Reshaping a nanobody against a DUF3168 protein

The starting design is a nanobody that sits against helices and loops of a DUF3168 domain-containing protein from Microbacteriaceae, using its framework and all three CDR loops. The structures and binding effects described here are computed, and none are measured.

Target sequence, possibly a single domain: MRFADVEAAVIPFIKARAGGVTVSTKVPATRPATFVRAWANGGAAINRVLEDVQVTVDVWAPSQPAASALAATIRTAFLNDLQAAFPLVRGVSEVTRPYSQPDETSERYRATYSLRVRATRT

Starting nanobody: QVQLQESGGGLVQAGGSLRLSCAASGTLDNFVYMGWYRQAPGKEREFVATIWSTGSLSYADSVKGRFTISRDNAKNTVYLQMNSLKPEDTAVYYCAVLLLDLTSEPYWGQGTQVTVSS

Folding the sequences together gives this model.
């Protein structure tokens, strides 16, 4: 996995671990009742072969308990399974626990993770 | 809390069909999704199909157009109709339910074996 491929790895990973939920890097123009946005939104190089990549995960659902439950499922997958699923991920840490951040019309939970990624030659 | 029991697995020729059932003990009034995962020998468990509490359906790309998930609300039963089966569909199929309880993990059945011979 190259540094720029983190989003491409986490999208299918979340979908697979969270019941096949719709996952994308952007909020779709036509919103499903339940969907997830996951994107790389920061981080820092550590050295020439390691980088910390910040990934934010937003979960929308029709109710606050549903959004919370799905966000908790994704949290468990990130903390327990992600590193094993992607050998170039050398560590996963939680930046924020899932917390309620509703938008105007929808229940939304947000969590942020720091992924330590080892570069490969491109 | 819920207990799940799968049935309907077996041996079938490639191109054949099977219908899996998952009976839930208890009421599924407060669920997020229910559906099916599968695990082939030596591989990780993978998503197959789900029904969401909103009525939406999700399918893995590998089964779209061949598998159909459905639910009988009166009997707390989830079905997976599997058509045009391929040898790569061979796996133990697990029923899964994510409830609106305090757990962060789905409830799982014990699994039913599906074997597709070429």
């Amino acid at each position: 996995m190259r540094f720029a491929d983190v989003e491409a790895a986490v999208i299918p990973f979340i979908k697979a671990r969270a019941g096949g939920v719709t996952v994308s890097t952007k909020v779709p123009a036509t919103r499903p009742a339940t969907f997830v946005r996951a994107w790389a939104n920061g981080g820092a190089a550590i050295n020439r072969v390691l980088e910390d990549v910040q990934v934010t995960v937003d979960v929308w659902a029709p109710s606050q308990p549903a959004a919370s439950a799905l966000a908790a499922t994704i949290r468990t997958a990130f903390l327990n399974d992600l590193q094993a699923a992607f050998p170039l991920v050398r560590g996963v840490s939680e930046v924020t626990r899932p917390y309620s951040q509703p938008d105007e019309t929808s229940e939304r939970y947000r969590a942020t993770y720091s992924l330590r990624v080892r570069a490969t030659r491109t | 809390q819920v207990q799940l029991q799968e049935s309907g697995g077996g041996l079938v020729q490639a191109g054949g069909s099977l219908r899996l059932s998952c009976a839930a003990s208890g009421t599924l009034d407060n669920f997020v999704y229910m559906g099916w995962y599968r695990q082939a020998p030596g591989k990780e468990r993978e998503f197959v199909a789900t029904i969401w509490s909103t009525g939406s359906l999700s399918y893995a790309d590998s089964v779209k157009g061949r598998f159909t998930i459905s639910r009988d609300n009166a009997k707390n039963t989830v079905y997976l109709q599997m058509n045009s089966l391929k040898p790569e569909d061979t796996a133990v199929y697990y029923c899964a339910v994510l409830l609106l309880d305090l757990t962060s993990e789905p409830y799982w059945g014990q699994g039913t074996q599906v074997t597709v011979s070429s």

Residues are numbered sequentially along each chain, not by an antibody scheme. The nanobody's Tyr33, Tyr37, Phe47, Thr50, Trp52 and Ser58 gather around the target loop containing Gly19 and Gly20, while its Glu44 forms a salt bridge with target Arg17. CDR3 lies along the target's helical surface from Pro65 onward. Each candidate carries one or more replacements in the nanobody and is compared with the running best, initially the starting design.

With asparagine in place of Ser58 in CDR2, predicted binding drops. Both residues pack against target Gly20 and hydrogen-bond to its backbone. The contacts do not explain the loss, though the larger amide may fit less comfortably.

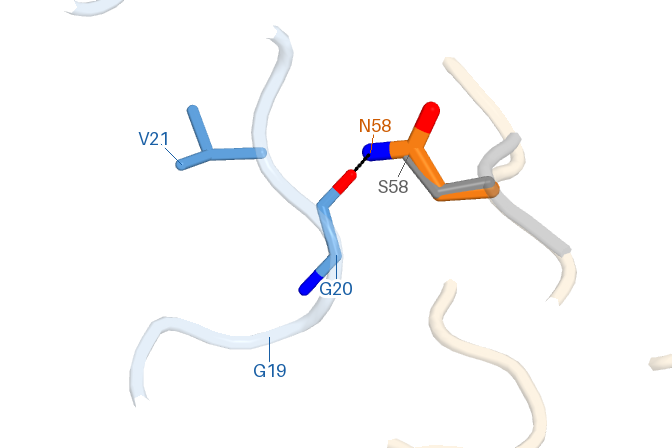
Asparagine in place of Ser58 near target Gly19, Gly20 and Val21, with the old side chain gray, the new one orange and target residues blue. In every panel, a dashed line is a polar contact in that particular model; the description keeps to bonds found in a majority of the models.

The candidate with phenylalanine in place of Trp52 in CDR2 is predicted to be comparable to the running best. The smaller ring keeps target Gly19 and Val21 and adds Gly20, but no longer reaches Thr34 or Leu70. Covering the loop with a nonpolar ring seems sufficient. Without a gain, tryptophan stays.

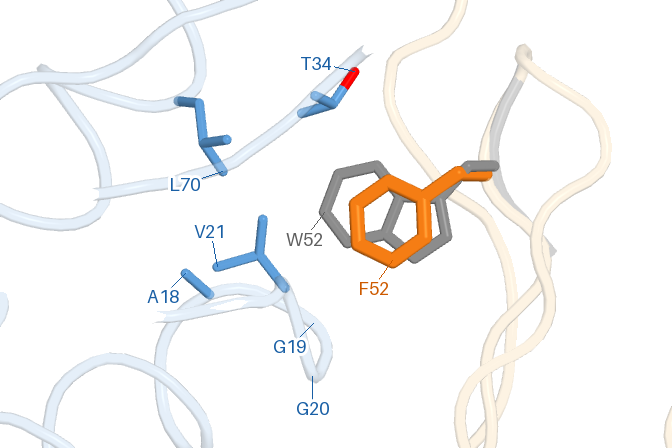
Phenylalanine in place of Trp52, with target Gly19, Gly20, Val21, Thr34 and Leu70.

Next to the running best, the variant with aspartate in place of Tyr33 in CDR1 is predicted to bind far worse. Tyrosine rests on target Gly19, whereas the variant has no reliable modelled placement. Glycine leaves its backbone exposed, and a short, charged side chain is probably a poor cover for it.

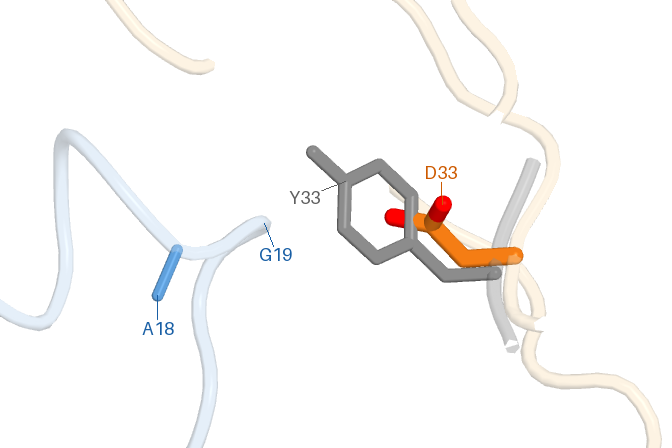
Aspartate in place of Tyr33, laid onto the earlier pose beside target Ala18 and Gly19.

Given tyrosine in place of Trp52, computed binding falls. Tyrosine hydrogen-bonds to the backbone of target Ala18, Gly19 and Val21, but the packing on Leu70 goes, as does nanobody Thr54's contact with target Ala33. Phenylalanine also gives up Leu70 without harm, so the hydroxyl is the likelier problem: its bonds may not repay the cost of shedding water.

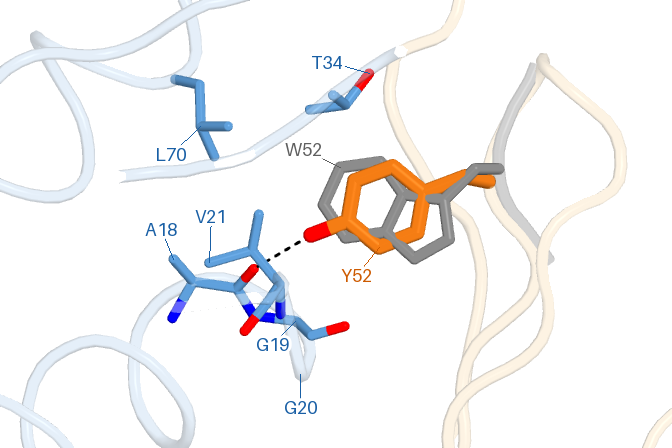
Tyrosine in place of Trp52, with target Ala18, Gly19, Val21, Thr34 and Leu70.

Phenylalanine in place of Tyr33 gives a predicted binder on a par with the running best. The ring still covers target Gly19 and also meets Ala18, while nanobody Thr54 loses target Ala33. The hydroxyl appears dispensable, but tyrosine is retained.

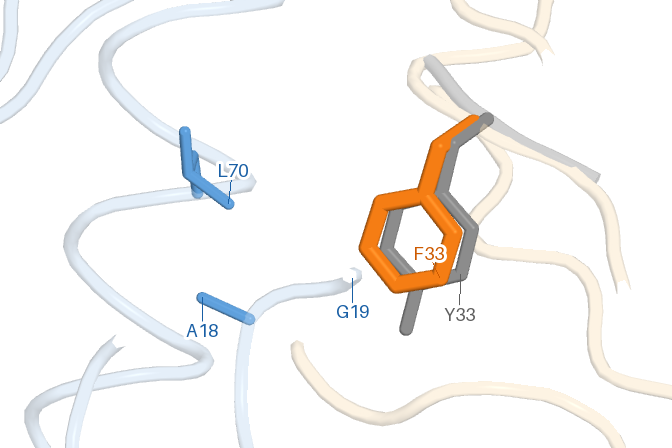
Phenylalanine in place of Tyr33, with target Ala18, Gly19 and Leu70.

A candidate with asparagine in place of Tyr33, tyrosine in place of Thr50 and asparagine in place of Thr54 binds far worse in the prediction. No dependable pose emerges. Originally Tyr33 and Thr50 pack on target Gly19, Thr50 also bonds to its backbone, and Thr54 meets target Ala33 and Pro62. Lost ring packing or added crowding could be responsible, but the replacements cannot be judged separately.

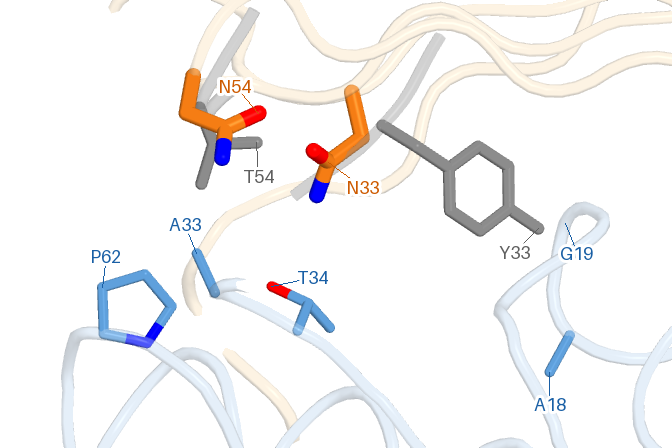
Asparagine in place of both Thr54 and Tyr33, laid onto the earlier pose near target Gly19, Ala33 and Pro62.

With leucine in place of Tyr33, predicted binding drops sharply, and the complex cannot be modelled with confidence. Leucine is hydrophobic but branched. Since phenylalanine is tolerated, the surface at target Gly19 seems to need a flat ring, beyond mere hydrophobicity.

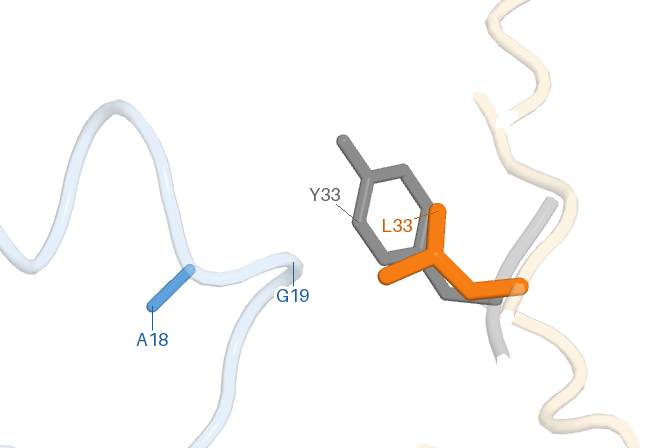
Leucine in place of Tyr33, beside target Ala18 and Gly19.

Asparagine in place of Leu98 in CDR3 makes a weaker predicted binder than the running best. Packing against target Leu70 gives way to a hydrogen bond with Thr73. Burying one leucine against another is probably worth more than a bond that water can also supply.

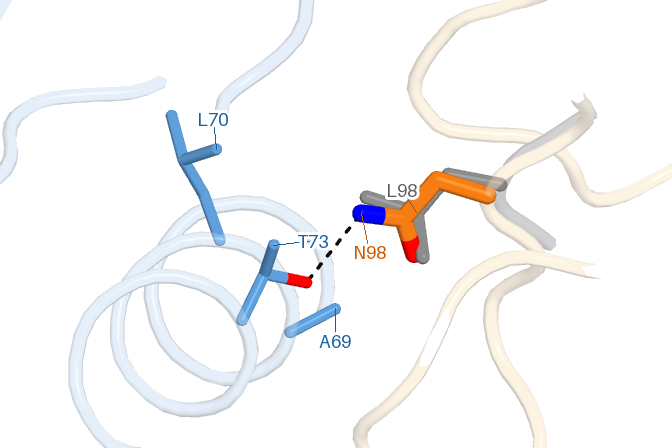
Asparagine in place of Leu98, with target Ala69, Leu70 and Thr73.

Compared with the running best, the variant with glycine in place of Ser104 in CDR3 is predicted to bind better. It gives up packing on target Ala72 and a hydrogen bond to Thr76, keeping the backbone hydrogen bond to Thr73. Lost contacts cannot explain a gain, but glycine's flexibility may let the loop make that bond with less strain. This candidate becomes the running best.

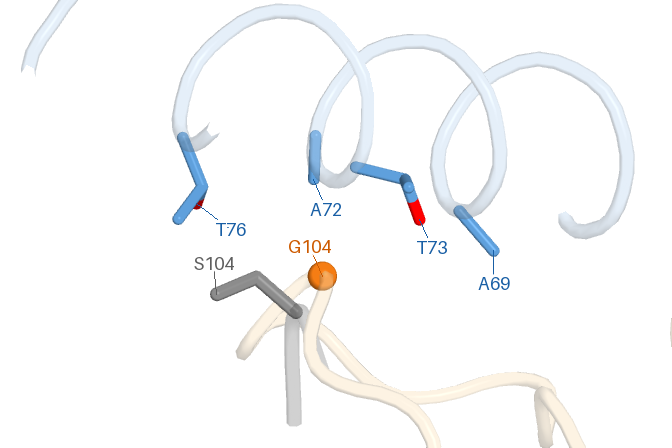
Glycine in place of Ser104, with target Ala72, Thr73 and Thr76.

Given tyrosine in place of Trp52, phenylalanine in place of Ser56 and serine in place of Gly104, computed binding falls steeply. The model finds no convincing arrangement. The replacements at 52 and 104 each favor the less successful side of an earlier comparison. Ser56 has no stable target contact to lose, and the effect of a ring there remains unknown.

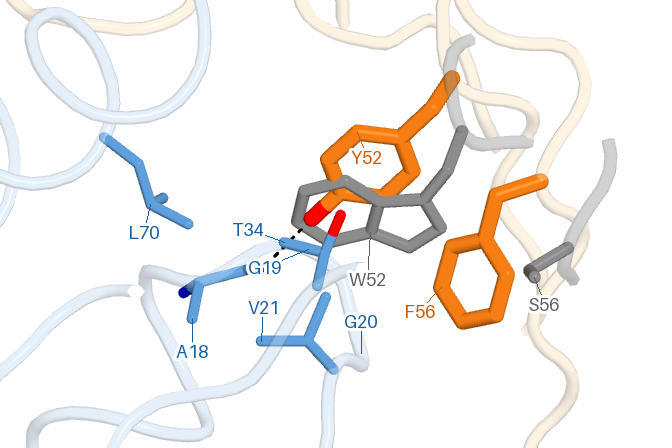
Tyrosine in place of Trp52 and phenylalanine in place of Ser56, near target Gly19, Gly20 and Val21.

The candidate with aspartate in place of Thr54 in CDR2 is a much weaker predicted binder. Threonine packs on target Ala33; aspartate finds no lasting partner, and the nanobody shifts. Its Leu98 gains target Thr73, but Val32 leaves target Ala66, and Tyr37 and Ser58 lose their bonds to the backbone of target Ala16 and Gly20, respectively. A charge beside this nonpolar spot may unsettle the whole fit.

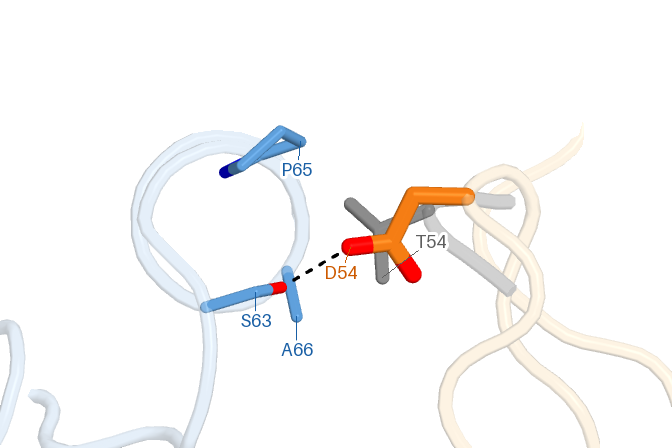
Aspartate in place of Thr54, with the old binder laid onto the new pose near target Ser63, Pro65 and Ala66.

With glutamate in place of Asp101, isoleucine in place of Leu102 and methionine in place of Glu105, the nanobody is predicted to bind better than the running best. These CDR3 contacts are marginal: position 101 grazes target Ala69 and position 105 grazes Thr76, before and after, while Ile102 newly brushes Ala72. Removing a negative charge might help, but the contacts offer little explanation and no single replacement can take credit. All three are carried forward.

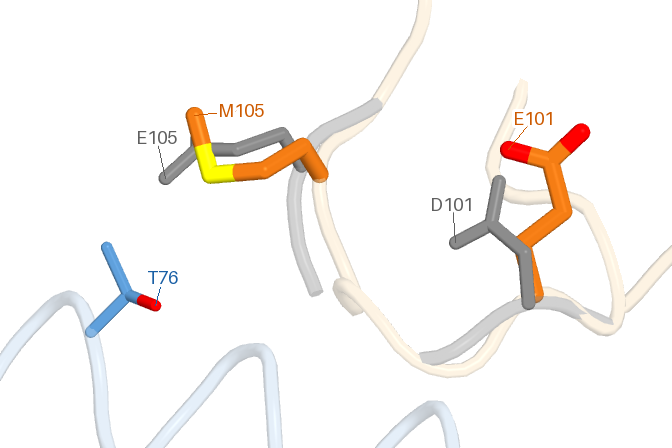
Methionine in place of Glu105 and glutamate in place of Asp101, with target Thr76.

Given alanine in place of Val32, glutamate in place of Leu100 and phenylalanine in place of Gly104, predicted binding plunges, leaving no trustworthy pose. In the running best, Val32 packs on target Ala66, Leu100 on Pro65 and Ala66, and Gly104 bonds to Thr73. Reduced packing, a charge on a nonpolar patch and a bulky ring could each contribute.

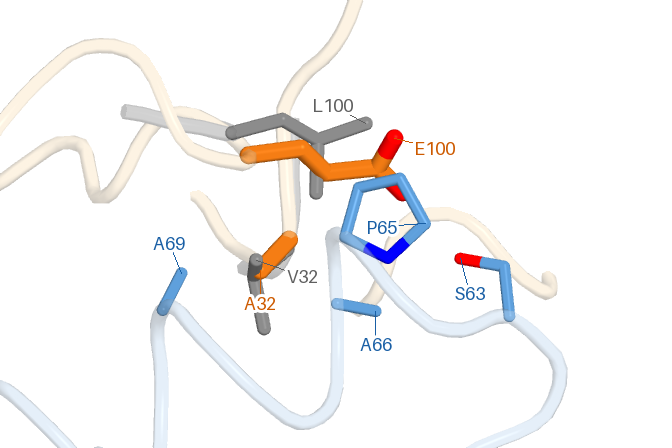
Glutamate in place of Leu100 and alanine in place of Val32, with target Pro65, Ala66 and Ala69.

Aspartate in place of Ser58 yields a weaker predicted binder. It loses the hydrogen bond to target Gly20 and only skims Gly20 and Thr22, while nanobody Thr50 and Trp52 stop packing on target Gly19. Together with the asparagine result, this suggests that a small hydroxyl suits the site best.

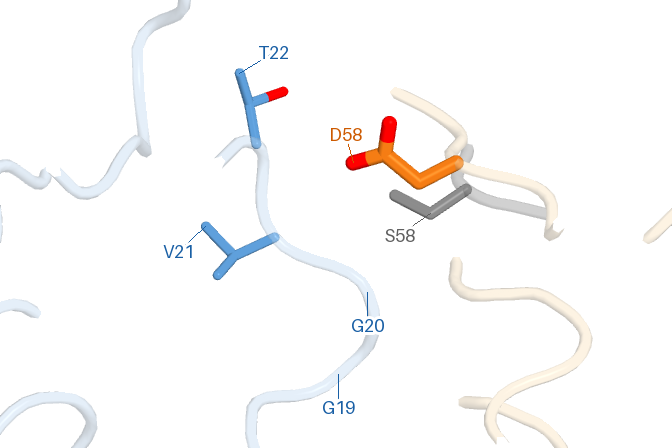
Aspartate in place of Ser58, with target Gly19, Gly20, Val21 and Thr22.

Next to the running best, the variant with proline in place of Met105 binds far worse in the model. A faint contact with target Thr76 disappears, and so does the backbone bond from neighboring Gly104 to target Thr73. Proline restricts the backbone and probably pulls that bond out of alignment.

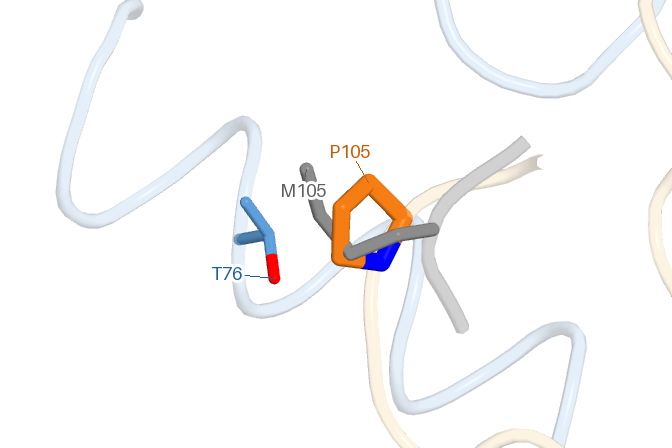
Proline in place of Met105, beside target Thr76.

With phenylalanine in place of Tyr33, aspartate in place of Ser58 and aspartate in place of Thr103, computed binding drops heavily. Phe33 covers target Ala18 and Gly19, Asp58 loses the bond to Gly20, and position 103 still just brushes target Ala72. Alone, Phe33 is neutral and Asp58 unfavorable, so the deeper loss may reflect Asp103 or the combination.

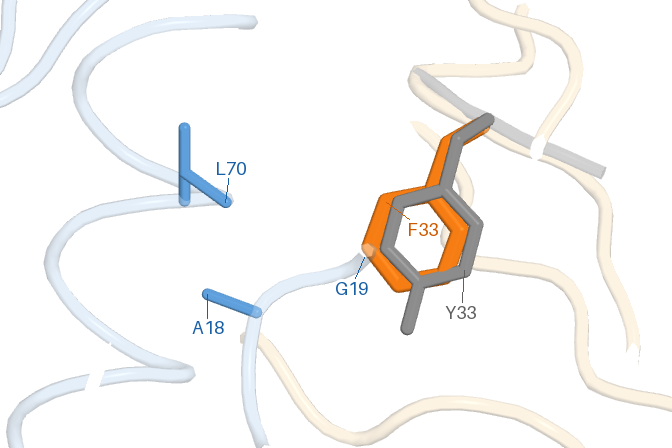
Phenylalanine in place of Tyr33, with target Ala18, Gly19 and Leu70.

The candidate with asparagine in place of Tyr33, lysine in place of Trp52 and serine in place of Gly104 is predicted to be far weaker than the running best. Its placement is uncertain. Two rings covering target Gly19 become polar or charged side chains, and the favorable glycine is reversed; their separate costs are unresolved.

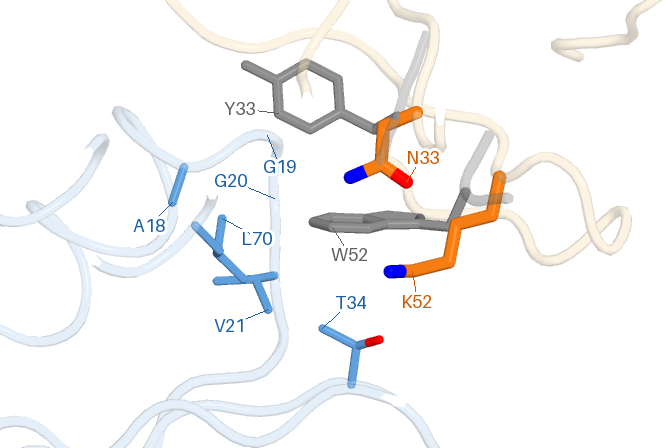
Lysine in place of Trp52 and asparagine in place of Tyr33, laid onto the earlier pose near target Ala18, Gly19 and Val21.

Against the running best, the variant with proline in place of Leu100 in CDR3 is predicted to bind better. Leucine packs on target Pro65 and Ala66, while proline keeps only Pro65. The contacts do not account for the gain, but proline may stiffen the loop in a useful shape while remaining nonpolar. This replacement is kept.

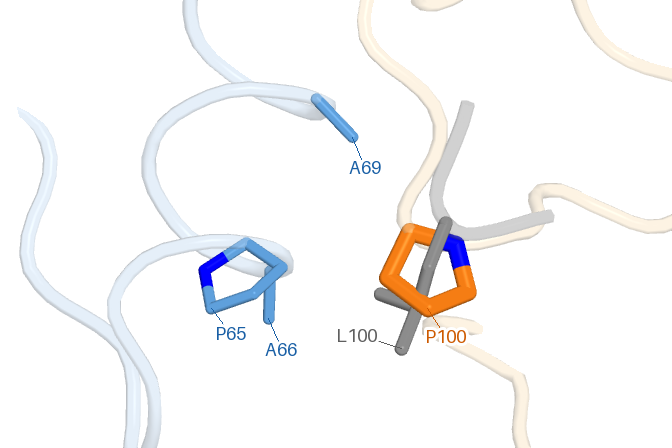
Proline in place of Leu100, with target Pro65, Ala66 and Ala69.

That candidate is the best overall, with a confidently modelled interface and far better predicted binding than the start. Its replacements are all in CDR3: Pro100, Glu101, Ile102, Gly104 and Met105.

Final nanobody: QVQLQESGGGLVQAGGSLRLSCAASGTLDNFVYMGWYRQAPGKEREFVATIWSTGSLSYADSVKGRFTISRDNAKNTVYLQMNSLKPEDTAVYYCAVLLPEITGMPYWGQGTQVTVSS

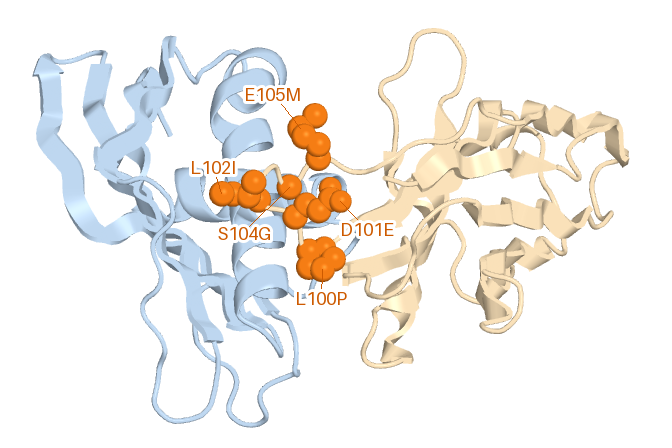
The final complex, with the target pale blue, the nanobody pale orange and side chains that differ from the start as orange spheres.

The predictions favor a binder that covers the target's Gly19 loop with aromatic rings: tyrosine or phenylalanine at nanobody position 33, and tryptophan or phenylalanine at 52. Nanobody Tyr37, Thr50 and the small Ser58 bond to the exposed target backbone, supported by Phe47 packing and the Glu44 salt bridge, though of these only Ser58 is varied alone. Along the helical surface, the favored design sets nonpolar Val32, Leu98 and Pro100 against target Ala66, Leu70 and Pro65, respectively, with Gly104 bonding through its backbone to target Thr73. The predictions argue against losing the ring at 33, tyrosine at 52, aspartate at 54, asparagine or aspartate at 58, asparagine at 98 and proline at 105. Close fit and a suitable CDR3 shape appear to matter more than extra hydrogen bonds.